User: The target is a Rieske (2Fe-2S) protein from a Planctomycetota bacterium, and the binder is an antibody Fv. All structures and binding effects discussed here are computed predictions; nothing was measured in a laboratory.

Target sequence: MPLVRLCSIEEAPAPGKGAHFDVGDGPGIALFNVNGEFRAVEDNCPHMHAPLHDAICARGVITCLWHGWQFDLKTGVSLMSDRIRVKIYDVRLEGNAVFVDVPVSV

Starting design, with VH as HC and VL as LC, each numbered straight along its own chain: VH: QVQLVQSGAEVKKPGSSVKVSCKASGYIFNDYSHHWVRQAPGQGLEWMGVILPKYDLSDYNQRFKGRVTITADESTSTAYMELSSLRSEDTAVYYCARFDLEEKTLAYWGQGTLVTVSS VL: DIVMTQTPLSLSVTPGQPASISCRSSRSVRHTKDINLLHWYLQKPGQSPQLLIYKASNRFIGVPDRFSGSGSGTDFTLKISRVEAEDVGVYYCSQTFSYPPTFGQGTKLEIK

The two are predicted to dock like this:
């Protein structure tokens, strides 16, 4: 299923905030609101294996308040190491809903 | 030896503010987030907020609606929690605690600071 | 907020007997298949909380092996195989899956 519905626009996180959404049996998706634009990442720090959905979001960068790692939401690349990146997903708004495009071959 | 040593007990009047300190030793202060949790007499534990000293970033439980401010001083390895517009229901023991990445929880706690609010 | 519900709220146990405390969360605190962000604390009389069990089943350093934790998702159990006098206090479960981290209402353990 390449397109997955996360929520209605009214249920989506407020600007500067993130939210967790379950997708399959994995760690799920963290959806962030960057000044009205939505960005989606896998809800798992690939280095520390902790959730990301409560990270502070500013200027397209999330900072995990649990462990202090930072990620660029456009690229998924860690600001701490070029070799560490979180999986990102394309976000699509259709009707009153937020969708993400989840590749089948992940 | 990881230690978190908090400032002493305080008695405050309604409407005033209190600032509790938490001095860390035995580890690199900037490598950890520090959290504040309170416990009213005979009650359970309530998380108040967190600071990440490395970035001077903090976040708060919405229940406190801008009455709490959490700060840190890296040069003294000390975290601070300030609660303003005090009410009698803010009478509690206030704890600081360090979040540890392996445990993914608050593994080390300060001794607590009793704040009593009475008219 | 994720609500953590403990049962029972108090226990009175003869020394040497087992004890069991249940914790249920209002939604899953499972981060990955093997990581549940559910933890147990003991607050002895007059002391700050002390970490006992982290990530559902791992004993923190210095915690005796008579303490064990189990469960997944929303249902968790703390067991004490043989209660000793030093185990008196209030036991709390806690989750760190989502802000705010939340605690159960506590289970007071007493020796009879």
């Amino acid at each position: 299923m390449p397109l997955v519905r996360l929520c209605s626009i009214e249920e989506a996180p407020a600007p500067g905030k993130g939210a967790h959404f379950d997708v399959g049996d994995g760690p799920g998706i963290a959806l962030f609101n960057v000044n009205g634009e939505f960005r989606a990442v896998e809800d798992n720090c690939p280095h520390m294996h902790a959730p990301l959905h409560d990270a502070i979001c500013a200027r397209g960068v999330i900072t995990c308040l649990w462990h202090g790692w930072q990620f660029d939401l456009k690229t998924g690349v860690s600001l701490m190491s070029d070799r560490i990146r979180v999986k990102i997903y394309d976000v699509r708004l259709e009707g009153n809903a937020v969708f993400v495009d989840v590749p089948v071959s992940v | 030896q990881v230690q978190l040593v908090q400032s002493g007990a305080e008695v405050k009047k309604p409407g005033s503010s209190v600032k509790v300190s938490c001095k860390a030793s035995g580890y690199i202060f900037n490598d950890y987030s520090h959290h504040w949790v309170r416990q009213a007499p005979g009650q359970g534990l309530e998380w108040m907020g967190v600071i990440l000293p490395k970035y001077d970033l903090s976040d708060y439980n919405q229940r406190f609606k801008g009455r709490v401010t959490i700060t840190a001083d890296e040069s003294t390895s000390t975290a601070y929690m300030e609660l303003s517009s005090l009410r009698s229901e803010d009478t509690a023991v206030y704890y600081c605690a360090r979040f540890d990445l392996e445990e993914k929880t608050l593994a080390y706690w300060g001794q607590g600071t009793l704040v009593t609010v009475s008219s | 907020d994720i609500v953590m519900t403990q049962t029972p709220l108090s226990l009175s146990v003869t020394p040497g007997q087992p004890a069991s405390i249940s914790c249920r969360s209002s939604r899953s605190v499972r981060h990955t298949k093997d990581i549940n962000l559910l933890h147990w604390y003991l607050q002895k009389p007059g002391q700050s909380p002390q970490l006992l069990i982290y990530k559902a089943s791992n004993r923190f350093i210095g915690v005796p092996d008579r303490f064990s934790g189990s469960g997944s998702g929303t249902d968790f159990t703390l067991k004490i195989s043989r209660v000793e006098a030093e185990d008196v206090g209030v036991y709390y479960c806690s989750q760190t899956f989502s802000y705010p981290p939340t605690f159960g209402q506590g289970t007071k353990l007493e020796i009879k």

Round 1 makes two LC mutations, H31Q in CDR-L1 and F97E in CDR-L3. Verdict on H31Q plus F97E?

Reply: Detrimental, and by a large margin in the predictions. In the starting design, LC H31 hydrogen-bonds to target N44 and also contacts A50 and P51. LC F97 lies against H20, P51 and H53, and its backbone hydrogen-bonds to H53. With both mutations in, the model no longer settles on a way for the antibody to sit, so there are no new contacts to trust. A likely factor is the negative charge of E97 where a greasy ring had been, but the pair can't be split. The starting design remains the working design.

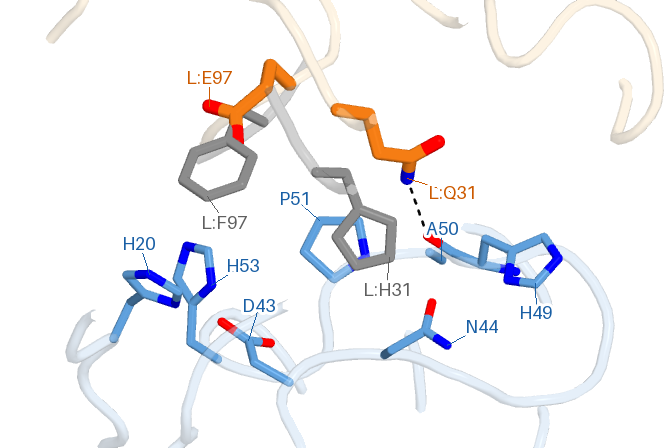
LC H31Q and F97E, with the old side chains in gray, the new ones in orange and target residues including N44, P51 and H53 in blue. Here and below, any dashes link polar atoms that lie close in one sampled model; the text follows the consensus of the predictions, so the two can differ.

User: Round 2 pairs HC L57V in CDR-H2 with LC I35N in CDR-L1. Would you expect this pair to loosen the binder's hold on the target?

Reply: Yes, the predicted hold loosens. HC L57 rests on target T63, while the shorter V57 only grazes I56. LC I35 has just a glancing contact with H49, and N35 has the same. Nearby, HC Y55 loses T63, and LC H31 swaps its bond to N44 for one to the backbone of D43. The smaller side chain at HC 57 may fill the site less well, though I35N could also be to blame. Neither mutation is kept.

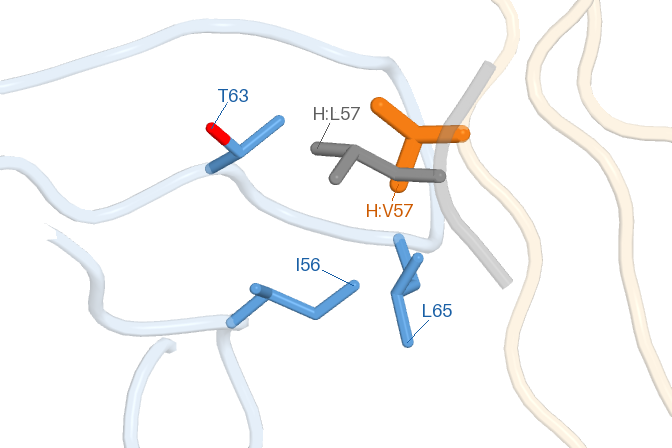
HC L57V, drawn with target residues I56, T63 and L65.

User: Round 3 tries HC F99L in CDR-H3 and LC Y99F in CDR-L3. What's the binding outcome of F99L with Y99F?

Reply: An improvement, as modelled. HC L99 still lies against target W66, as F99 did. LC F99 keeps everything Y99 had: a backbone hydrogen bond to D54, and contacts with D54, L65 and W66. The mutation removes only a hydroxyl, which suggests that this group wasn't needed. Around them, HC L101 and K104 now reach W66, while HC H35 and LC P101 let go of it. Which mutation helps more is unknown. Both join the working design.

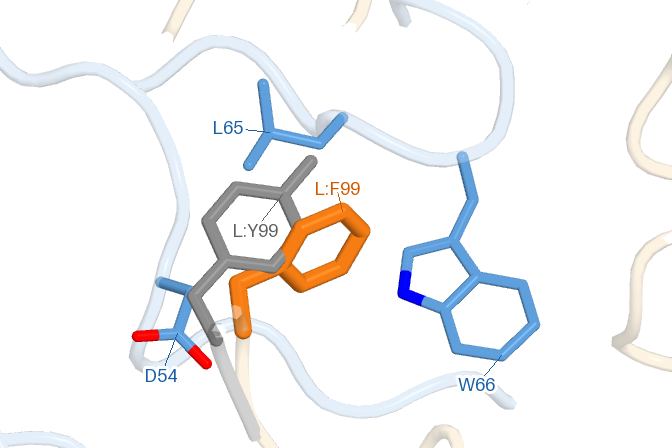
LC Y99F, drawn with target residues D54, L65 and W66.

User: Round 4 builds on that with two HC mutations, S33T in CDR-H1 and L57I in CDR-H2. Is the S33T plus L57I variant going to bind the target worse?

Reply: No, better, according to the predictions. The contacts don't show why. HC S33 hydrogen-bonds to the backbone of target L65 and W66, whereas T33 merely skims L65, W66 and H67. HC L57 sits on I56 and T63, and I57 touches the same two more lightly. Both replacements are modest, adding a methyl group at 33 and changing only the branching at 57, so the site's character is preserved. The two come as a pair, so neither can claim the gain, and both are carried forward.

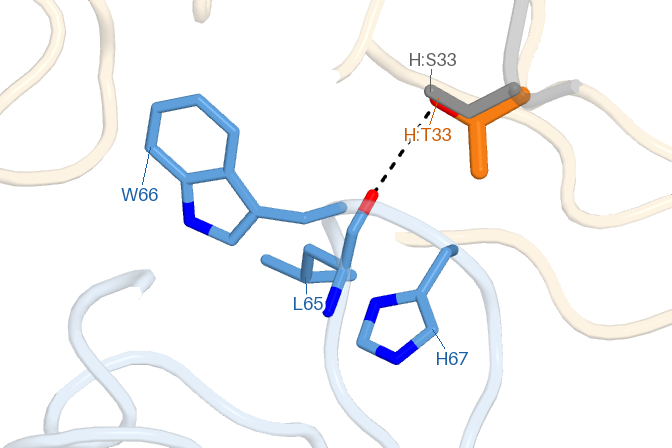
HC S33T, drawn with target residues L65, W66 and H67.

User: Round 5 stays in CDR-H3, with HC L99V and T105G. Verdict on L99V plus T105G?

Reply: Detrimental, with a large predicted loss. HC V99 still reaches target W66, as L99 does. HC T105 only brushes W66, and G105, with no side chain, has no steady contact. The visible damage is in CDR-H2, where HC Y55 loses G68, including a hydrogen bond to its backbone, and also M80. V99 offers less greasy surface than L99, and glycine could make the loop more flexible, but these contacts can't say which matters. The working design keeps L99 and T105.

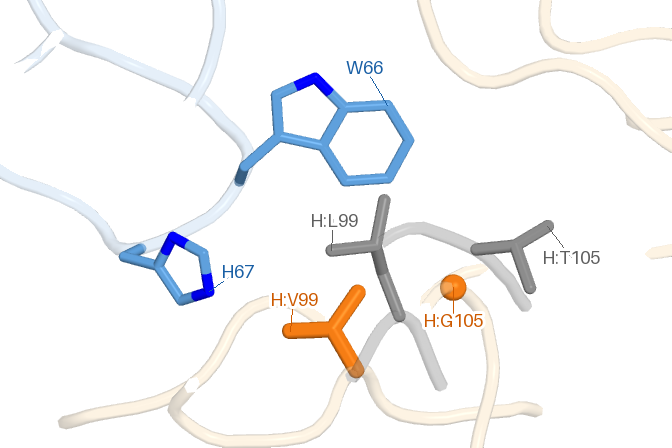
HC L99V and T105G, drawn with target residues W66 and H67.

User: Round 6 changes LC R30Y in CDR-L1 and LC F97W in CDR-L3. Would you expect R30Y with F97W to loosen the hold?

Reply: No, the hold is predicted to be about unchanged. LC R30 only grazes target D25, and Y30 finds nothing steady, so little is given up there. LC W97 keeps F97's contacts with H20 and H53 and the backbone hydrogen bond to H53, but drops P51. One large aromatic side chain seems able to stand in for another here. LC R27 also forms a salt bridge with D22, yet the total doesn't move. With no gain, the pair isn't adopted.

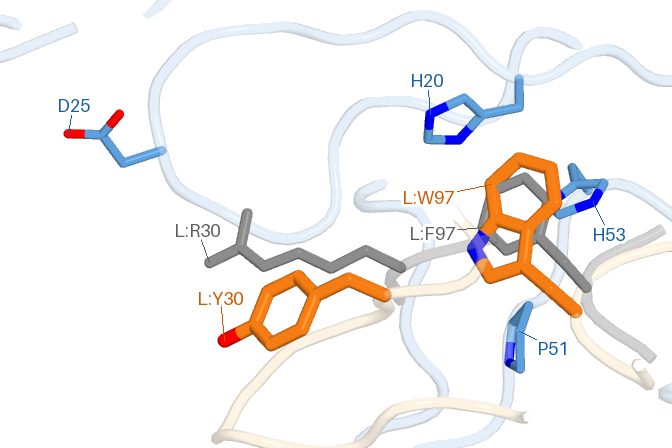
LC F97W and R30Y, drawn with target residues H20, D25, P51 and H53.

User: Round 7 combines HC L52V in CDR-H2 with LC R27Y in CDR-L1. What's the binding outcome of L52V with R27Y?

Reply: A reduction in predicted binding. HC L52 lies on target L65, while V52 contacts T63 instead. LC R27 has no steady partner in the working design, and Y27 gains two: contact with H20 and a hydrogen bond to D22. HC T33 and V50 move onto L65, but HC Y55 loses its contact with G68 and its bond to that residue's backbone. The shorter V52 probably covers L65 less well, and the new contacts of Y27 don't make up the difference. The working design stands.

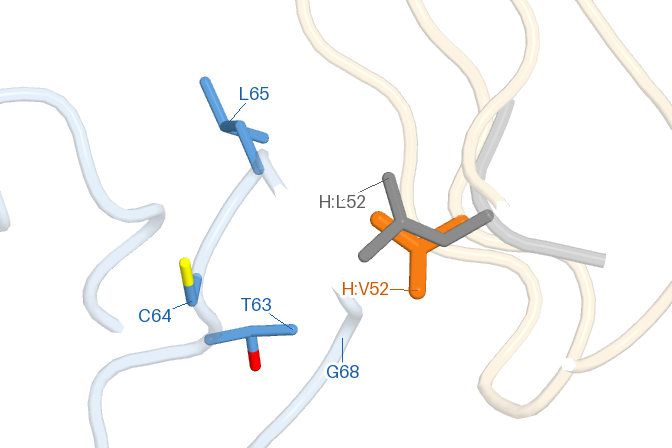
HC L52V, drawn with target residues T63, C64, L65 and G68.

User: Round 8 puts a big side chain in CDR-H1, HC T33W, along with LC R27H in CDR-L1. Is the T33W plus R27H variant going to bind the target worse?

Reply: Yes, much worse by prediction. HC T33 sits lightly beside target L65, W66 and H67, and LC R27 has no steady contact. After the change, the model finds no placement it can rely on, so neither new side chain can be assigned a partner. Tryptophan is far larger than threonine, and crowding at HC 33 is a reasonable suspicion, though R27H isn't ruled out. Both mutations are dropped.

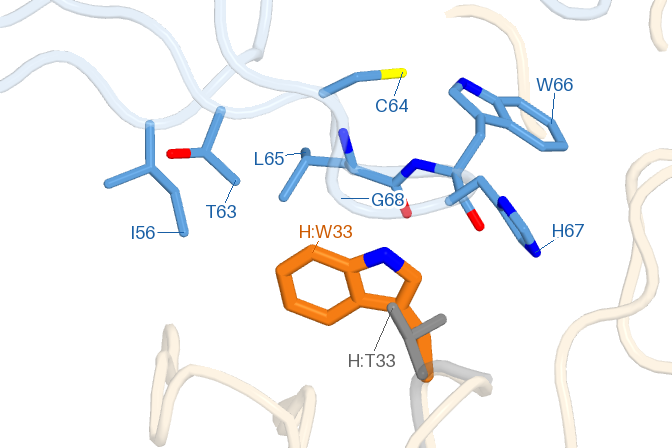
HC T33W, drawn with target residues including L65, W66 and H67.

User: Round 9 tests HC L99R in CDR-H3 and LC F97Y in CDR-L3. Verdict on L99R plus F97Y?

Reply: Detrimental, again with a large predicted drop. HC L99 rests on target W66. LC F97 contacts H20, P51 and H53 and adds its backbone bond to H53. Once more, the modelled antibody has no dependable position, so the fate of those contacts is unknown. R99 replaces a greasy side chain with a long charged one, which is the likelier problem. F97Y is a gentler change, but this pair doesn't clear it. The working design is unchanged.

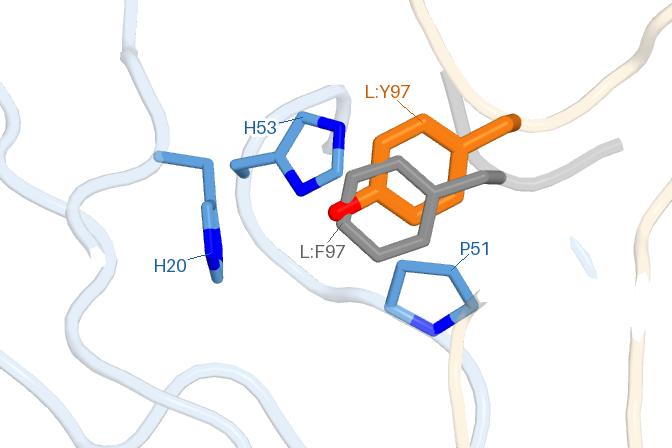
LC F97Y, drawn with target residues H20, P51 and H53.

User: Round 10 goes back to HC 52 with L52N, and pairs it with LC R27S. Would you expect L52N with R27S to loosen the hold?

Reply: Yes, it's predicted to loosen greatly. HC L52 sits on target L65, but N52 gives that up and only brushes H67 and G68. LC 27 has no steady contact before or after. LC H31 gains a hydrogen bond to the backbone of D43, which doesn't rescue the design. The simplest inference is that a polar amide is a poor replacement for a greasy side chain beside L65. L52 and R27 stay.

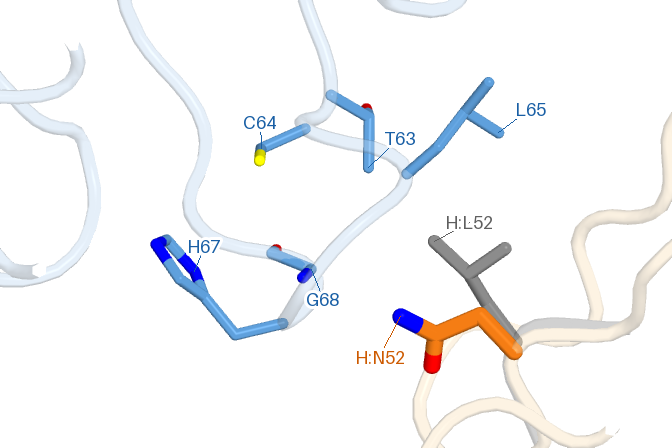
HC L52N, drawn with target residues including L65, H67 and G68.

User: Round 11 uses HC S58T in CDR-H2 and LC S98Q in CDR-L3. What's the binding outcome of S58T with S98Q?

Reply: A large reduction, as computed. HC T58 grazes target I56 just as S58 does. LC S98 hydrogen-bonds to H53, and the longer Q98 loses that bond, lightly touching H53 and D54 instead. Two more hydrogen bonds go: HC Y55 to the backbone of G68, and LC H31 to N44. A new salt bridge between LC R27 and D22 doesn't offset this. Q98 may simply be too long for the spot, but S58T changes alongside it. The working design carries on as before.

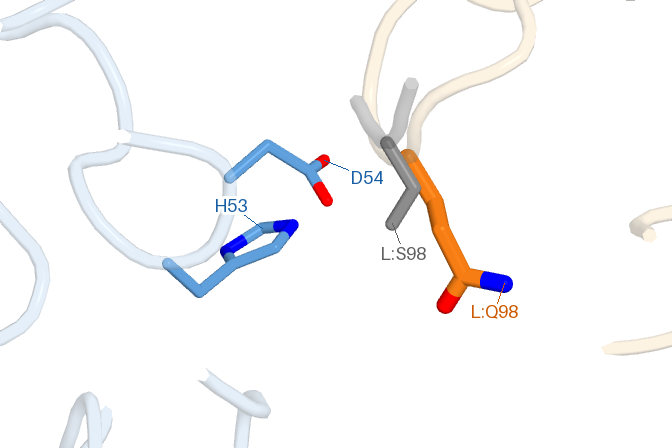
LC S98Q, drawn with target residues H53 and D54.

User: Round 12 makes two CDR-L3 mutations, LC T96S and F97I. Is the T96S plus F97I variant going to bind the target worse?

Reply: Yes, worse in the predictions. LC S96 still contacts target W66, as T96 does. LC I97 keeps the backbone hydrogen bond to H53 but loses the side-chain contacts F97 makes with H20, P51 and H53. Isoleucine is greasy but has no ring, so this patch probably favors an aromatic side chain. T96S looks milder, though it isn't tested alone. Neither mutation goes forward.

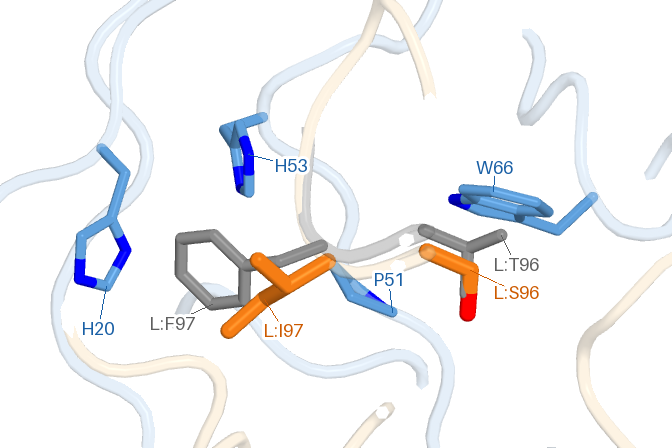
LC F97I and T96S, drawn with target residues H20, P51, H53 and W66.

User: Round 13 changes the next two positions, LC S98D and F99G. Verdict on S98D plus F99G?

Reply: Detrimental, by a large predicted margin. LC D98 keeps the hydrogen bond to target H53 but brings a negative charge close to D54, which is also negative. LC G99 keeps the backbone bond to D54, yet F99's contacts with D54 and L65 vanish along with its ring. Repulsion and the missing ring could both contribute, in unknown shares. S98 and F99 remain in the working design.

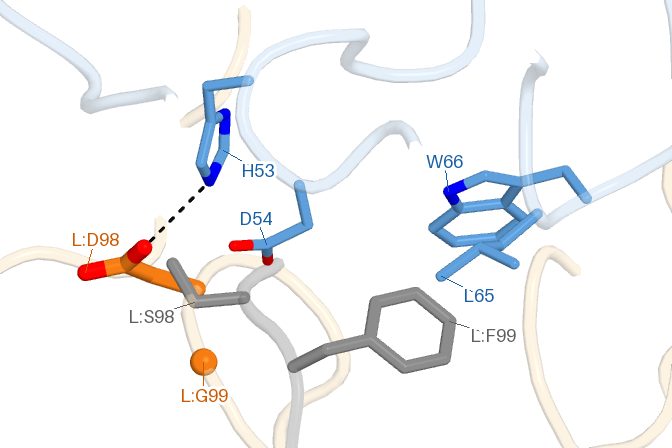
LC F99G and S98D, drawn with target residues H53, D54, L65 and W66.

User: Round 14 tries LC L37V in CDR-L1 and LC F99L in CDR-L3. Would you expect L37V with F99L to loosen the hold?

Reply: Yes, a large loosening is predicted. LC L37 contacts target P51 and W66, while the shorter V37 only grazes W66. LC L99 keeps the backbone bond to D54 and some contact with that residue, but loses L65. LC H31 also loses its bond to N44, and LC T96 comes off W66. Less greasy surface at both positions is a plausible cause, and the pair leaves the shares unsettled. Both mutations are discarded.

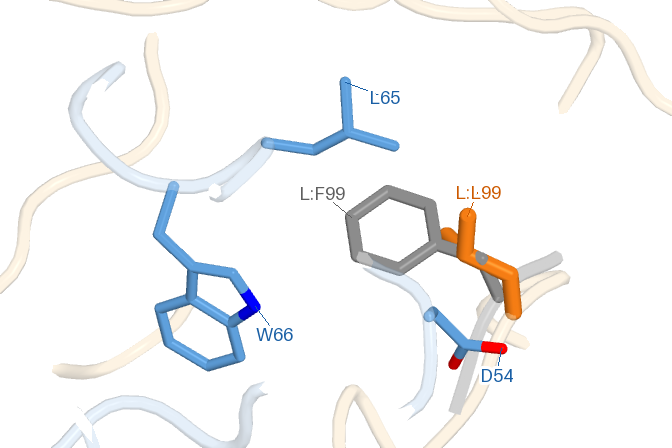
LC F99L, drawn with target residues D54, L65 and W66.

User: Round 15 pairs LC D34N in CDR-L1 with LC P101F in CDR-L3. What's the binding outcome of D34N with P101F?

Reply: An improvement, by prediction. LC P101 has no steady contact in the working design, and F101 now lies against target W66. LC 34 touches nothing steadily as either D or N. HC T33 also settles onto L65 and W66, and HC L52 adds G68, although HC Y55 loses G68. An aromatic ring beside W66's own ring is a sensible explanation, but a contribution from D34N can't be excluded. Both enter the working design.

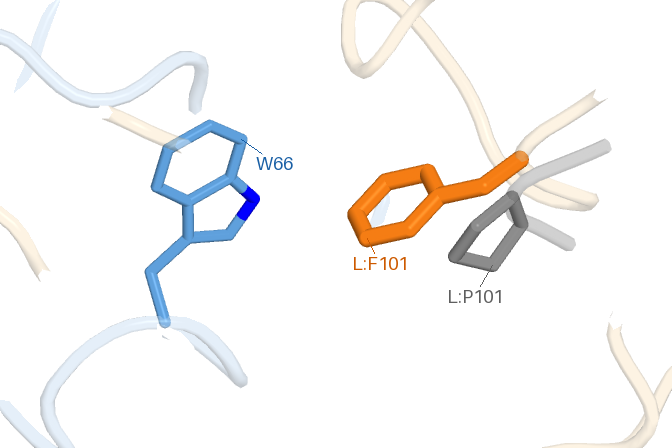
LC P101F, drawn with target residue W66.

User: Round 16 mutates HC L52T in CDR-H2 and LC H31Y in CDR-L1. Is the L52T plus H31Y variant going to bind the target worse?

Reply: Yes, much worse as modelled, though the contact list alone wouldn't suggest it. HC T52 still touches target L65 and G68. LC Y31 keeps H31's bonds to N44 and the backbone of H49, and adds contacts with P27 and A50. Elsewhere, HC T33 and I57 lose L65, and HC Y55 loses T63. T52 is smaller and more polar than leucine, which may matter, but the size of the drop isn't explained. L52 and H31 are retained.

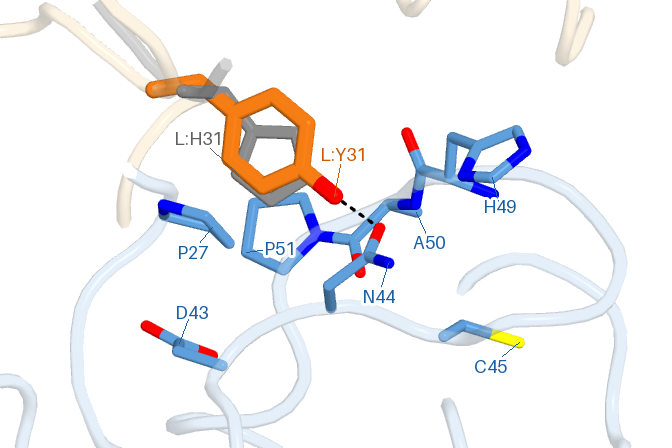
LC H31Y, drawn with target residues including P27, N44, H49, A50 and P51.

User: Round 17 takes HC T33 back to serine, T33S, and adds HC Y55L in CDR-H2. Verdict on T33S plus Y55L?

Reply: Neutral, as far as the predictions go. HC S33 still hydrogen-bonds to the backbone of target L65 and adds W66's backbone, while losing T33's other contacts with those two residues. HC Y55 touches T63, Q70 and M80, and L55 keeps Q70 but trades the others for G68. HC K54 also gains a bond to the backbone of H67. Gains and losses appear to balance, so this part of the site seems forgiving. The working design keeps T33 and Y55.

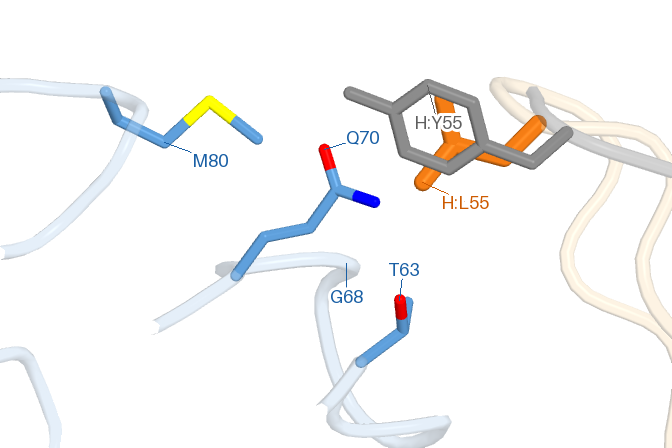
HC Y55L, drawn with target residues T63, G68, Q70 and M80.

User: Round 18 puts HC V50Q in CDR-H2 together with HC L99H in CDR-H3. Would you expect V50Q with L99H to loosen the hold?

Reply: Yes, and the predicted loss is large. HC V50 barely meets target L65, and Q50 gains a hydrogen bond to that residue's backbone. HC H99 still contacts W66, as L99 does. But HC T33 loses its bond to the backbone of L65 and its contacts with L65 and W66. Both mutations put polar groups where greasy ones had been, a likely cost that the new bond doesn't repay. The pair is rejected.

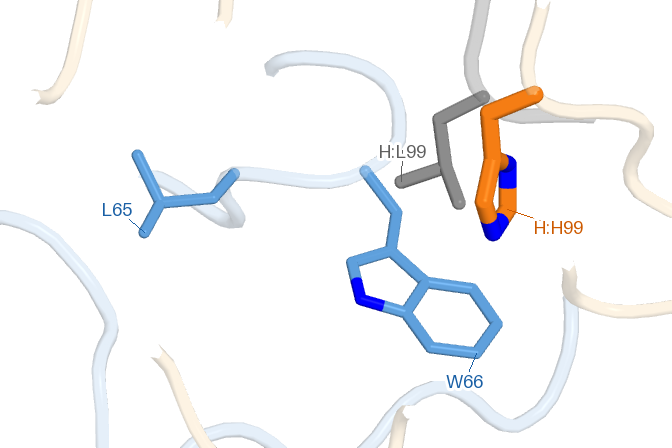
HC L99H, drawn with target residues L65 and W66.

User: That was the last round. Where does the working design end up?

Reply: The best design overall is the one from round 15. It carries HC S33T, L57I and F99L, and LC D34N, Y99F and P101F, and it is predicted to bind far better than the start.

Final design, VH then VL: VH: QVQLVQSGAEVKKPGSSVKVSCKASGYIFNDYTHHWVRQAPGQGLEWMGVILPKYDISDYNQRFKGRVTITADESTSTAYMELSSLRSEDTAVYYCARLDLEEKTLAYWGQGTLVTVSS VL: DIVMTQTPLSLSVTPGQPASISCRSSRSVRHTKNINLLHWYLQKPGQSPQLLIYKASNRFIGVPDRFSGSGSGTDFTLKISRVEAEDVGVYYCSQTFSFPFTFGQGTKLEIK

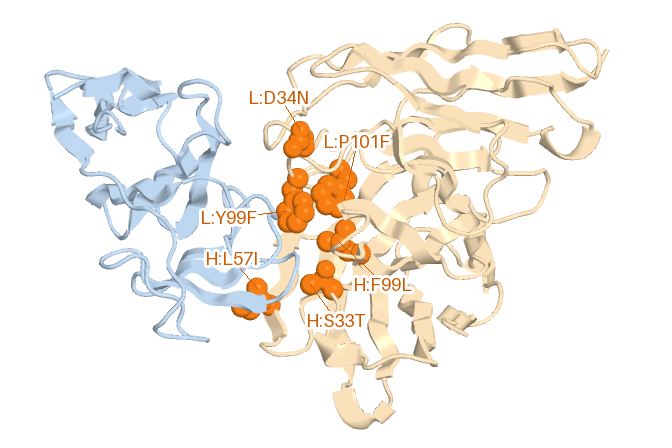
The whole final complex, with the target in pale blue, the binder in pale orange and the side chains that differ from the start as orange spheres.

User: So what does this target want from a binder?

Reply: The predictions favor greasy and aromatic side chains around target W66 and L65, framed by a few well-placed polar contacts. Most mutations were tried in pairs, so these are leanings rather than proofs.

On HC, position 99 favors leucine against W66: valine, arginine and histidine all came in pairs that fell far behind. Position 52 also favors leucine, by L65 and G68, since valine, asparagine and threonine each came with a loss. Position 57 sits well as isoleucine, while valine came with a loss. Position 33 suits a small residue, threonine or serine, and tryptophan there is a risk. Position 55 looks tolerant, with tyrosine or leucine serving about equally in the one pair tested.

On LC, position 97 wants a large aromatic side chain near H20 and H53. Tryptophan held level with phenylalanine, glutamate and isoleucine came with losses, and tyrosine is unresolved because it was tested beside L99R. Position 99 favors phenylalanine on D54 and L65, as glycine and leucine both came in failing pairs. Position 101 gains from phenylalanine on W66, with some doubt over D34N's share. Small S98 is best left to bond with H53, and H31 with N44 and the backbone of H49. R27 can pair its positive charge with D22, though its own weight was never isolated.

What to avoid is charge or extra polarity in the greasy center, negative charge beside D54, and trimming the side chains that cover W66 and L65. Extra contacts alone are no guarantee: Y31 gained several in a pair that still fell far behind.